The target was the co-chaperonin GroES.

Target sequence: MTTTSSKVAIKPLEDRIVVQPLDAEQTTASGLVIPDTAKEKPQEGVVLAVGPGRFEDGNRLPLDVSVGDVVLYSKYGGTEVKYNGEEYLVLSARDVLAIVEK

Starting binder sequence: SRKLMLALFRLKGELRAALFLDGVFLAVFLLEGSLEEYIEEIRKQVKENVKNFSEEGFEELKRFVERFAREKGARYARKYIYYNN

Structure prediction before any mutation:
């Protein structure tokens, strides 16, 4: 069973966060099927780690994002990182569009 | 008090669990075998990092994972369990 790499953590620097994408919703609220090729898919990800925030003018500016949040992010942002057999996406704060409320 | 959080989600159809202890990411689990084996692996990881985590807490985690796995349309859920240490 390939489950964990204990004690191995990716600690993002500055205003970066580490996410893993989650599957998108497949239907509209009305139940209509959206063709895959026509979908403008917002990217949603589960936040696994949050950086300390950008240092600016002698102050640390922490992020408003917390681990376990679901964020909506720009599909054109971010850097894919493979580590210990897992794929992660590293985003900067400006790539994060919103926190999805549960 | 201290808290454990388990976040369940699907990525490419695969059930994943991300385990956090007091806001620190510990591990991600990918379901590759039976659900029982999956839950047991999560239990082992919790025991390695939290002494005296209650059996009641483990039962809550188990039910949470089982419910999420059964809900085929479920995309994301998270559960907090508070503990004293």
């Amino acid at each position: 069973m390939t489950t964990t790499s204990s004690k191995v953590a990716i600690k993002p620097l500055e205003d970066r966060i580490v996410v893993q994408p989650l599957d998108a919703e497949q239907t509209t609220a009305s139940g209509l099927v959206i063709p895959d090729t026509a979908k403008e898919k917002p990217q949603e990800g589960v936040v696994l780690a949050v950086g300390p925030g950008r240092f600016e003018d002698g102050n640390r500016l922490p992020l408003d994002v917390s681990v376990g949040d679901v964020v909506l992010y720009s599909k054109y942002g971010g850097t894919e990182v493979k580590y210990n057999g897992e794929e992660y996406l590293v985003l900067s704060a400006r790539d994060v569009l919103a926190i999805v409320e549960k | 008090s201290r808290k454990l959080m388990l976040a369940l989600f699907r990525l490419k159809g695969e059930l994943r669990a991300a385990l956090f202890l007091d806001g620190v990411f510990l591990a991600v689990f990918l379901l590759e075998g039976s659900l029982e084996e999956y839950i047991e692996e999560i239990r082992k990881q919790v025991k390695e990092n939290v002494k005296n985590f209650s059996e009641e807490g483990f039962e809550e985690l188990k039910r949470f994972v089982e419910r999420f796995a059964r809900e085929k349309g479920a995309r994301y859920a998270r559960k907090y369990i508070y503990y004293n240490n």

All structures and effects on binding described here came from computation, and none was measured by experiment.

Swapping binder Phe20 to Trp and Glu59 to Lys was predicted to boost affinity greatly. Phe20, on the binder's second strand, had rested against target Leu48 and Val67. Trp kept both, reached target Gly68 and made a hydrogen bond to the backbone of target Leu48. Its indole offers a broad nonpolar face plus an NH donor that Phe lacks. Position 59, in the second helix, had no lasting target contact with either side chain, so Trp20 was the likelier cause, though it was not tested alone. This variant became the baseline.

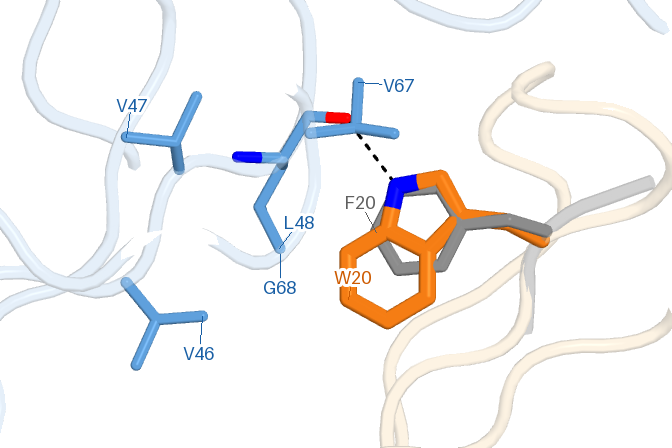
Phe20 to Trp near target Leu48, Val67 and Gly68, with the old side chain gray, the new one orange and target residues blue. Dashes in these pictures mark polar contacts in a single prediction; the text goes by what most predictions agree on, which may be fewer bonds.

For Phe9 to Tyr, on the binder's first strand, the predicted outcome was essentially no change in affinity. Both rings lay against target Gln20, Leu22 and Val46, and the hydroxyl added a hydrogen bond to Gln20. A few contacts disappeared elsewhere, including that of binder Arg75 with target Leu22, which may have offset the new bond. Phe9 stayed.

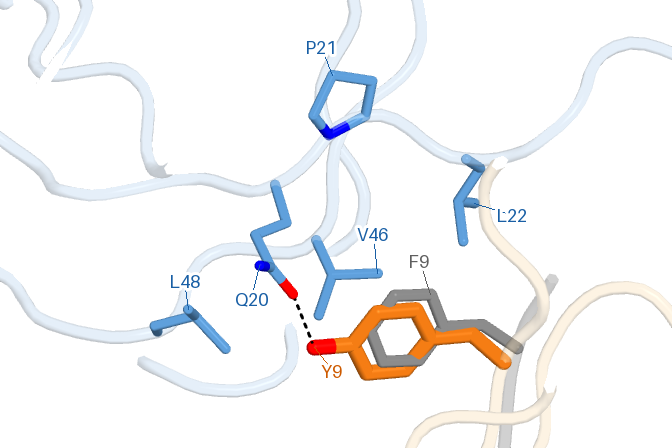
Phe9 to Tyr beside target Gln20, Leu22 and Val46.

Compared with the baseline, the binder carrying Arg16 to Leu and Arg75 to Lys showed a large predicted loss of affinity. Arg16, on the second strand, had formed a salt bridge with target Glu86. Arg75, in a loop, had touched target Leu22 and Glu25, hydrogen-bonded to the Asp23 backbone and paired with Glu44. Leu cannot form a salt bridge, and Lys keeps the charge but has fewer hydrogen-bonding options. The variant could not be placed reliably on the target, and either swap could have been responsible.

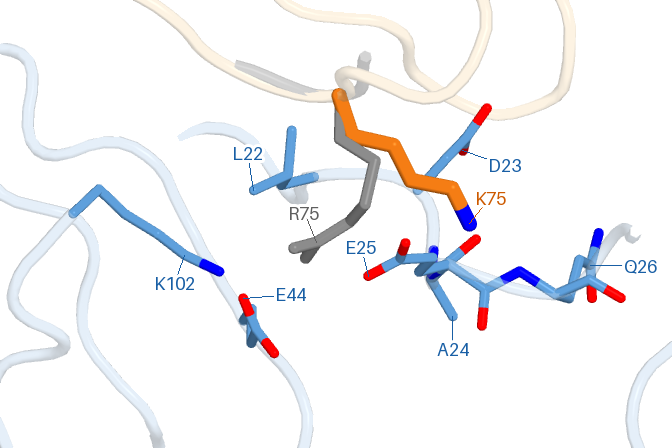
Arg75 to Lys, laid onto the earlier design's pose, near target Leu22, Asp23, Glu25 and Glu44.

The Tyr76 to Trp variant gave a steep drop in predicted affinity. On the binder's fourth strand, Tyr76 had sat against target Leu22, Val46 and Val70 and hydrogen-bonded to the Gly68 backbone. Trp lost Val46 and Gly68, engaged target Lys102 instead, and the binder shifted. The site probably suited the size of Tyr and the reach of its hydroxyl, so Tyr76 was retained.

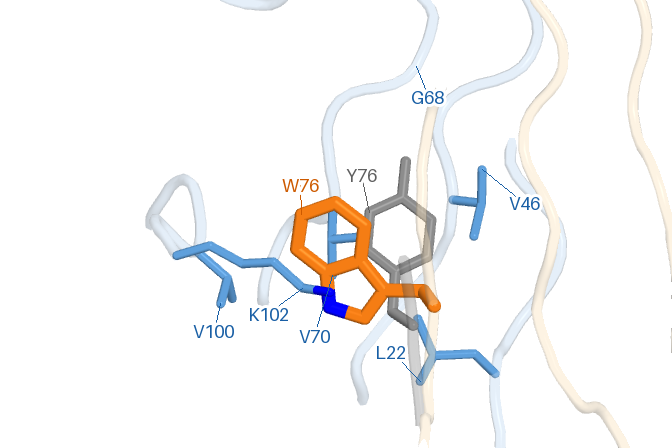
Tyr76 to Trp among target Leu22, Val46, Gly68, Val70 and Lys102.

Incorporating Ala18 to Gly and Val28 to Leu was expected to reduce affinity sharply. Ala18, on the binder's second strand, had only grazed target Leu48, while Val28, on the third, had fitted against target Gln20, Glu86 and Tyr88. No dependable complex emerged. Both swaps lower strand propensity, and Leu may also have crowded the site, but their effects were not separated.

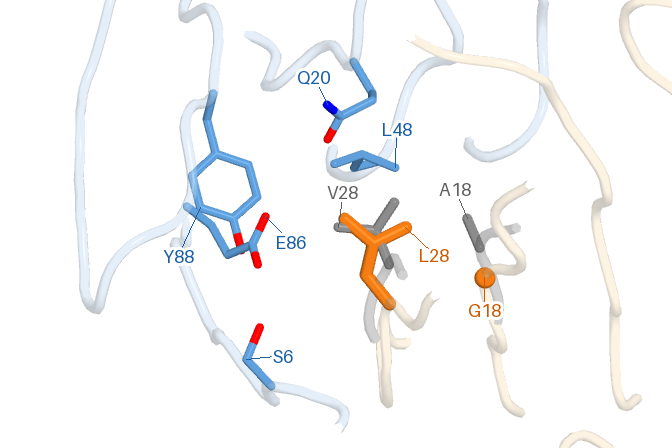
Val28 to Leu and Ala18 to Gly near target Gln20, Leu48, Glu86 and Tyr88.

With Phe25 to Tyr and Val28 to Thr, both on the binder's third strand, the prediction was a gain of affinity. Tyr25 kept the old ring's contacts with target Leu48 and Tyr88 and added a hydrogen bond to Tyr88. Thr28 stayed against target Gln20 and Glu86, gave up Tyr88 and hydrogen-bonded to Gln20. Each swap roughly preserved shape while placing a hydroxyl beside a polar partner, which plausibly explained the gain, although neither could be credited separately. Both entered the baseline.

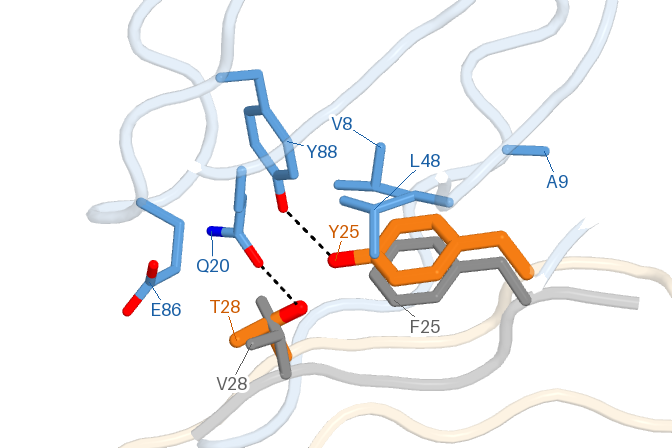
Phe25 to Tyr and Val28 to Thr beside target Gln20, Leu48, Glu86 and Tyr88.

Relative to that baseline, the binder with Met5 to Glu had much lower predicted affinity. Met5, on the first strand, had leaned on target Val67, whereas Glu only brushed Val67 and Gly68. A carboxylate is a poor partner for a nonpolar side chain, and the nearby target Asp69 may also have repelled it. Met5 stayed.

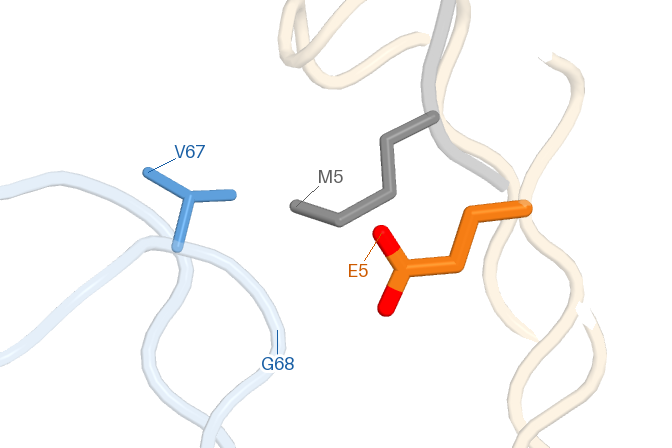
Met5 to Glu next to target Val67 and Gly68.

The variant combining Tyr25 to Thr and Arg75 to Gln came out with a large predicted loss of affinity. Its placement was too uncertain to assign contacts. Thr lacks the ring that had covered target Leu48 and Tyr88, and neutral Gln cannot replace the salt bridge to target Glu44. Either deficit might have been enough.

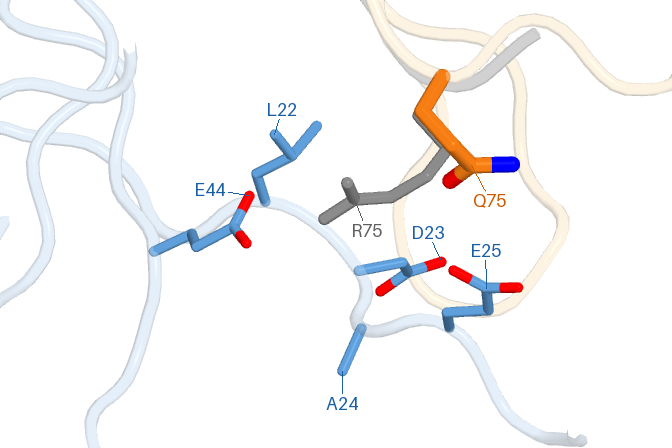
Arg75 to Gln, overlaid on the earlier design's pose, near target Leu22, Asp23 and Glu44.

Introducing Tyr25 to Leu with Arg78 to Tyr was predicted to weaken binding severely, and no convincing arrangement was found. Leu is nonpolar but cannot repeat the hydrogen bond to target Tyr88. Arg78, on the binder's fourth strand, had hydrogen-bonded to the target Gly68 backbone, which a rigid ring might not reach in the same way. The blame could not be divided.

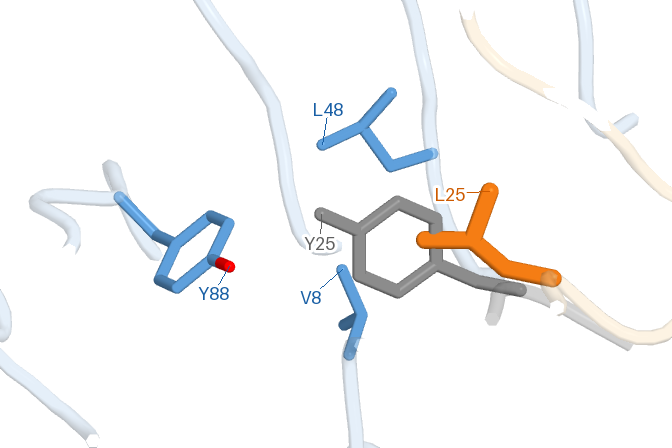
Tyr25 to Leu near target Val8, Leu48 and Tyr88.

For Leu11 to Arg and Trp20 to Asn, the computed outcome was a large loss of affinity. Leu11, on the binder's first strand, had touched target Pro21. Arg kept that contact, bonded to the Pro21 backbone and formed a salt bridge with target Glu87. Asn20 preserved the hydrogen bond to the target Leu48 backbone and still touched Val67, but no longer covered Leu48 or Gly68. This suggested that Trp's broad surface mattered beyond its hydrogen bond, though Arg11 might also have hurt despite its added contacts.

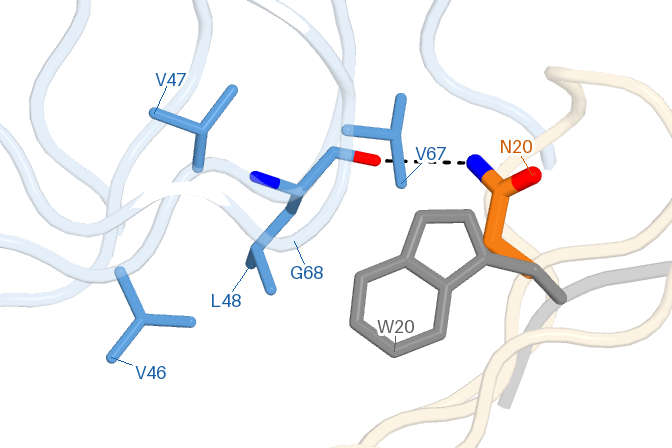
Trp20 to Asn beside target Leu48, Val67 and Gly68.

Against the baseline, the binder carrying only Arg16 to Ala showed a major fall in predicted affinity and had no trustworthy position on the target. Ala removed both the charge and the reach needed to pair with target Glu86. That salt bridge therefore appeared to be an anchor, and losing it could have accounted for the earlier result with Leu16.

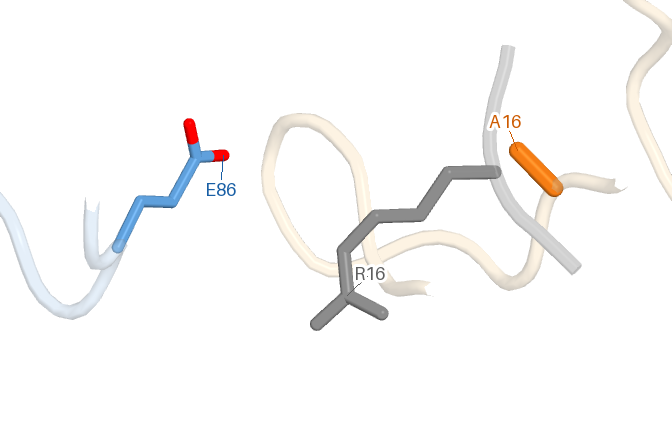
Arg16 to Ala opposite target Glu86.

The variant with Leu11 to Phe and Asn49 to Tyr yielded a predicted loss of affinity, milder than the previous one. Phe11 met only target Pro21, as Leu had. Tyr49, in the binder's first helix, settled against target Lys7, which Asn had hardly reached, while binder Arg75 lost target Leu22. These contacts did not clearly explain the decline, and neither swap was kept.

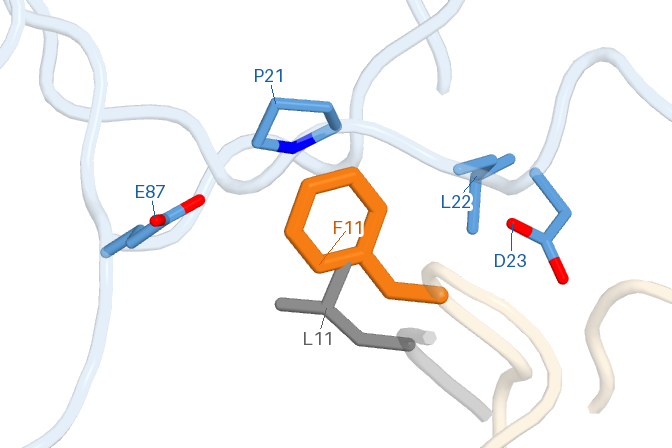
Leu11 to Phe near target Pro21, Asp23 and Glu87.

Incorporating Ala27 to Val and Arg75 to Glu was expected to cut affinity drastically, and the complex could not be modelled with confidence. Ala27, on the binder's third strand, had made no persistent target contact. Glu75 would bring a negative charge toward target Asp23, Glu25 and Glu44, making repulsion a likely cause, although Val27 could have disturbed the binder's own fold.

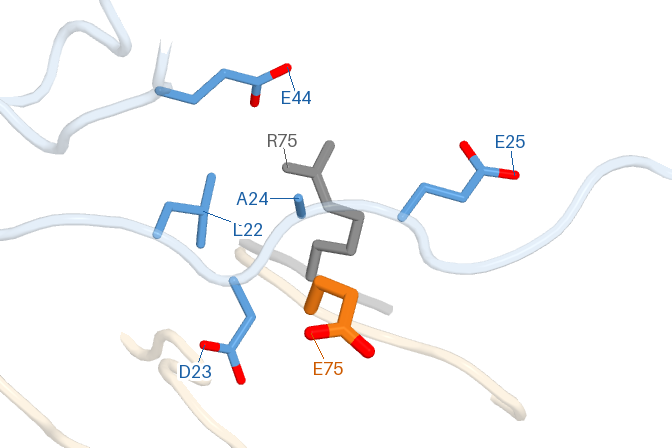
Arg75 to Glu, superposed on the earlier design's pose, near target Asp23, Glu25 and Glu44.

For Tyr25 to Lys alone, the predicted outcome was a large loss of affinity, with no well-defined binding mode. A flexible, charged chain replaced the ring that had lain on target Leu48 and Tyr88. Together with the Thr and Leu variants, this suggested that the site preferred an aromatic side chain.

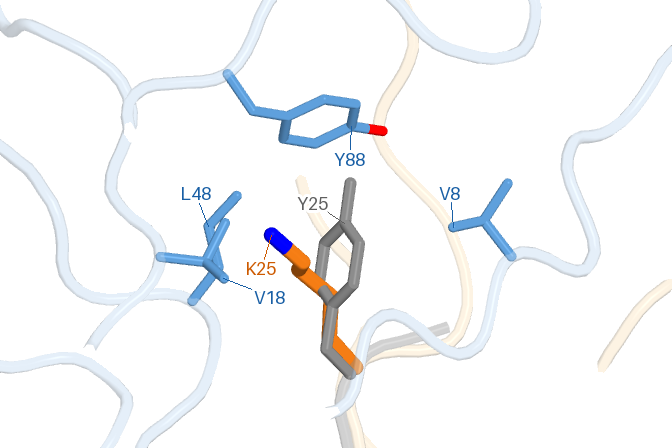
Tyr25 to Lys, laid onto the earlier design's pose, near target Leu48 and Tyr88.

In comparison with the baseline, the binder bearing Phe9 to Ile and Lys44 to Glu showed reduced predicted affinity. Ile9 retained target Gln20 but lost Leu22 and Val46. Its neighbours rearranged too: binder Arg10 lost its backbone-to-backbone hydrogen bond with target Asp23, and binder Leu11 moved from target Pro21 to Leu22 and Asp23. Binder position 44, in the first helix, had no stable target contact before or after. Loss of the ring was thus the more likely cause, consistent with Tyr9 being tolerated.

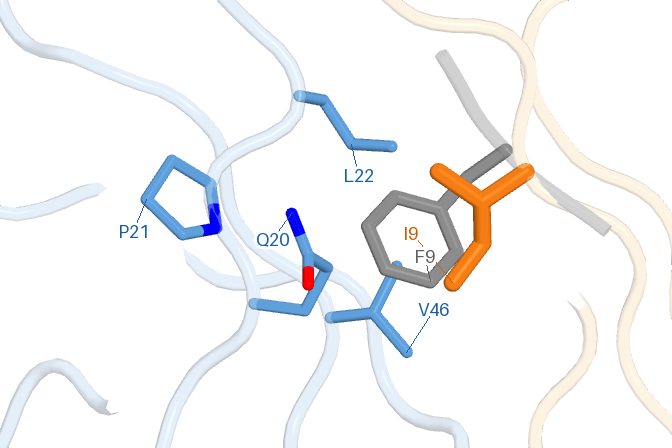
Phe9 to Ile beside target Gln20, Leu22 and Val46.

The Arg16 to His and Thr28 to Phe variant was predicted to bind far more weakly, and its position on the target was unresolved. His is shorter than Arg and mostly neutral, making it a poor partner for target Glu86. Phe would force a large ring into the spot where Thr had hydrogen-bonded to target Gln20. Either could have disrupted the interface.

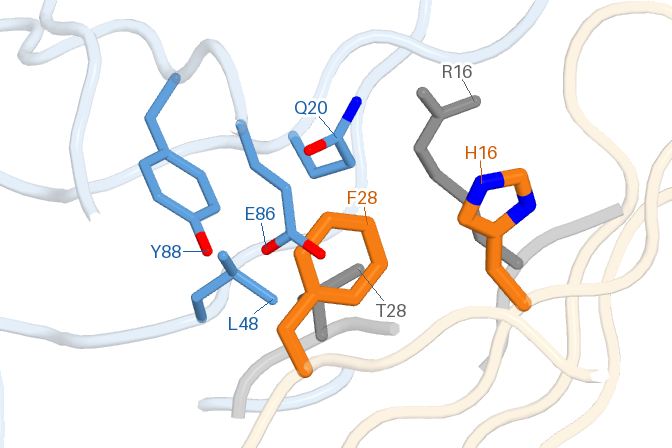
Thr28 to Phe and Arg16 to His near target Gln20, Glu86 and Tyr88.

Swapping Arg78 to His by itself was computed to lower affinity greatly, leaving no credible complex. His was probably too short to keep the hydrogen bond to the target Gly68 backbone. It also gave up most of the positive charge near target Asp69, with which Arg78 had paired in the starting design. Arg78 remained.

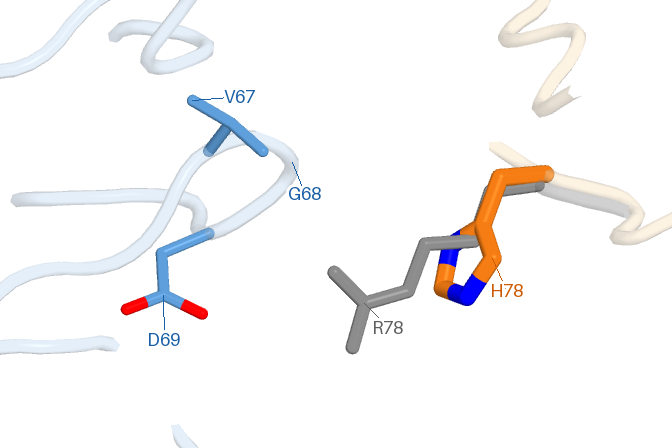
Arg78 to His, overlaid on the earlier design's pose, near target Val67, Gly68 and Asp69.

For Leu11 to Met, the predicted outcome was a gain of affinity. Met kept target Pro21 and also reached Gln20, while binder Arg78 picked up contact with target Lys102, including a hydrogen bond to its backbone. A slim, flexible, uncharged chain may have followed this surface better than branched Leu did. Met11 was carried into the baseline.

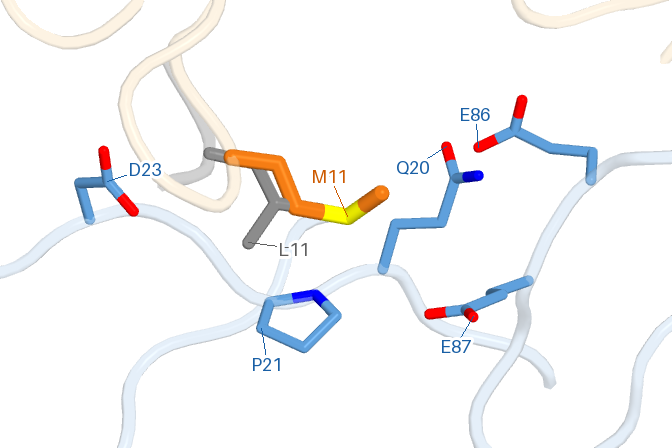
Leu11 to Met beside target Gln20 and Pro21.

Compared with this baseline, the binder carrying Leu26 to His and Thr28 to Ala showed a large predicted loss of affinity. Position 26, on the third strand, was marginal: Leu had skimmed target Ser6 and Lys7, and His skimmed only Lys7. Ala28 lost the hydrogen bond to target Gln20 and the contact with Glu86. The binder shifted, and its Tyr25 came away from target Tyr88. Thr28 may have helped hold this strand in place, but His26 could not be ruled out. Neither swap was kept.

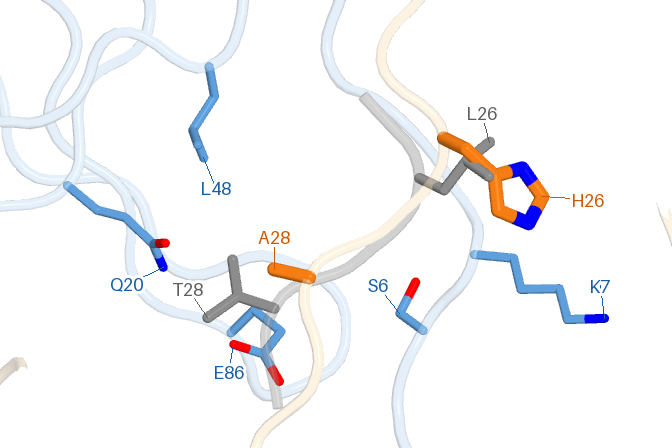
Thr28 to Ala and Leu26 to His near target Ser6, Lys7, Gln20 and Glu86.

The best design overall combined Leu11 to Met, Phe20 to Trp, Phe25 to Tyr, Val28 to Thr and Glu59 to Lys. Its interface was modelled with confidence, and its predicted affinity was far above that of the starting binder.

Final binder sequence: SRKLMLALFRMKGELRAALWLDGVYLATFLLEGSLEEYIEEIRKQVKENVKNFSEEGFKELKRFVERFAREKGARYARKYIYYNN

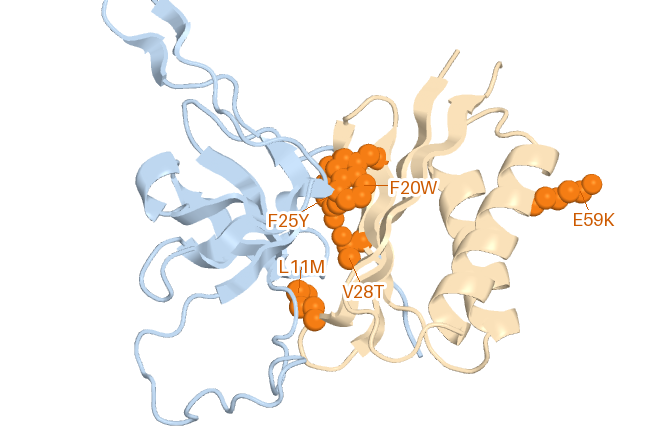
The final complex, with the target pale blue, the binder pale orange and side chains that differ from the start as orange spheres.

Overall, the predictions favored a binder that covered the target's nonpolar patches with rings, ideally ones that also made a hydrogen bond. These were Trp20 on target Leu48 and Val67, Tyr25 on target Leu48 and Tyr88, Tyr76 on target Leu22, Val46 and Val70, and Phe or Tyr at binder position 9 on target Gln20, Leu22 and Val46. Met suited binder positions 5 and 11, facing target Val67 and Pro21, and a small, branched Thr28 suited target Gln20. Binder residues 10, 12 and 13 held target Asp23 through backbone hydrogen bonds.

The predictions also favored keeping binder Arg16 opposite target Glu86, Arg78 at the target Gly68 backbone and Arg75 at target Glu44, although Arg75 was never changed alone. They argued against replacing these arginines, putting a charge at binder position 5 or 25, or enlarging Tyr76 to Trp. Less directly, from paired swaps, they argued against removing the rings at binder positions 9 and 20 or changing the size of residue 28.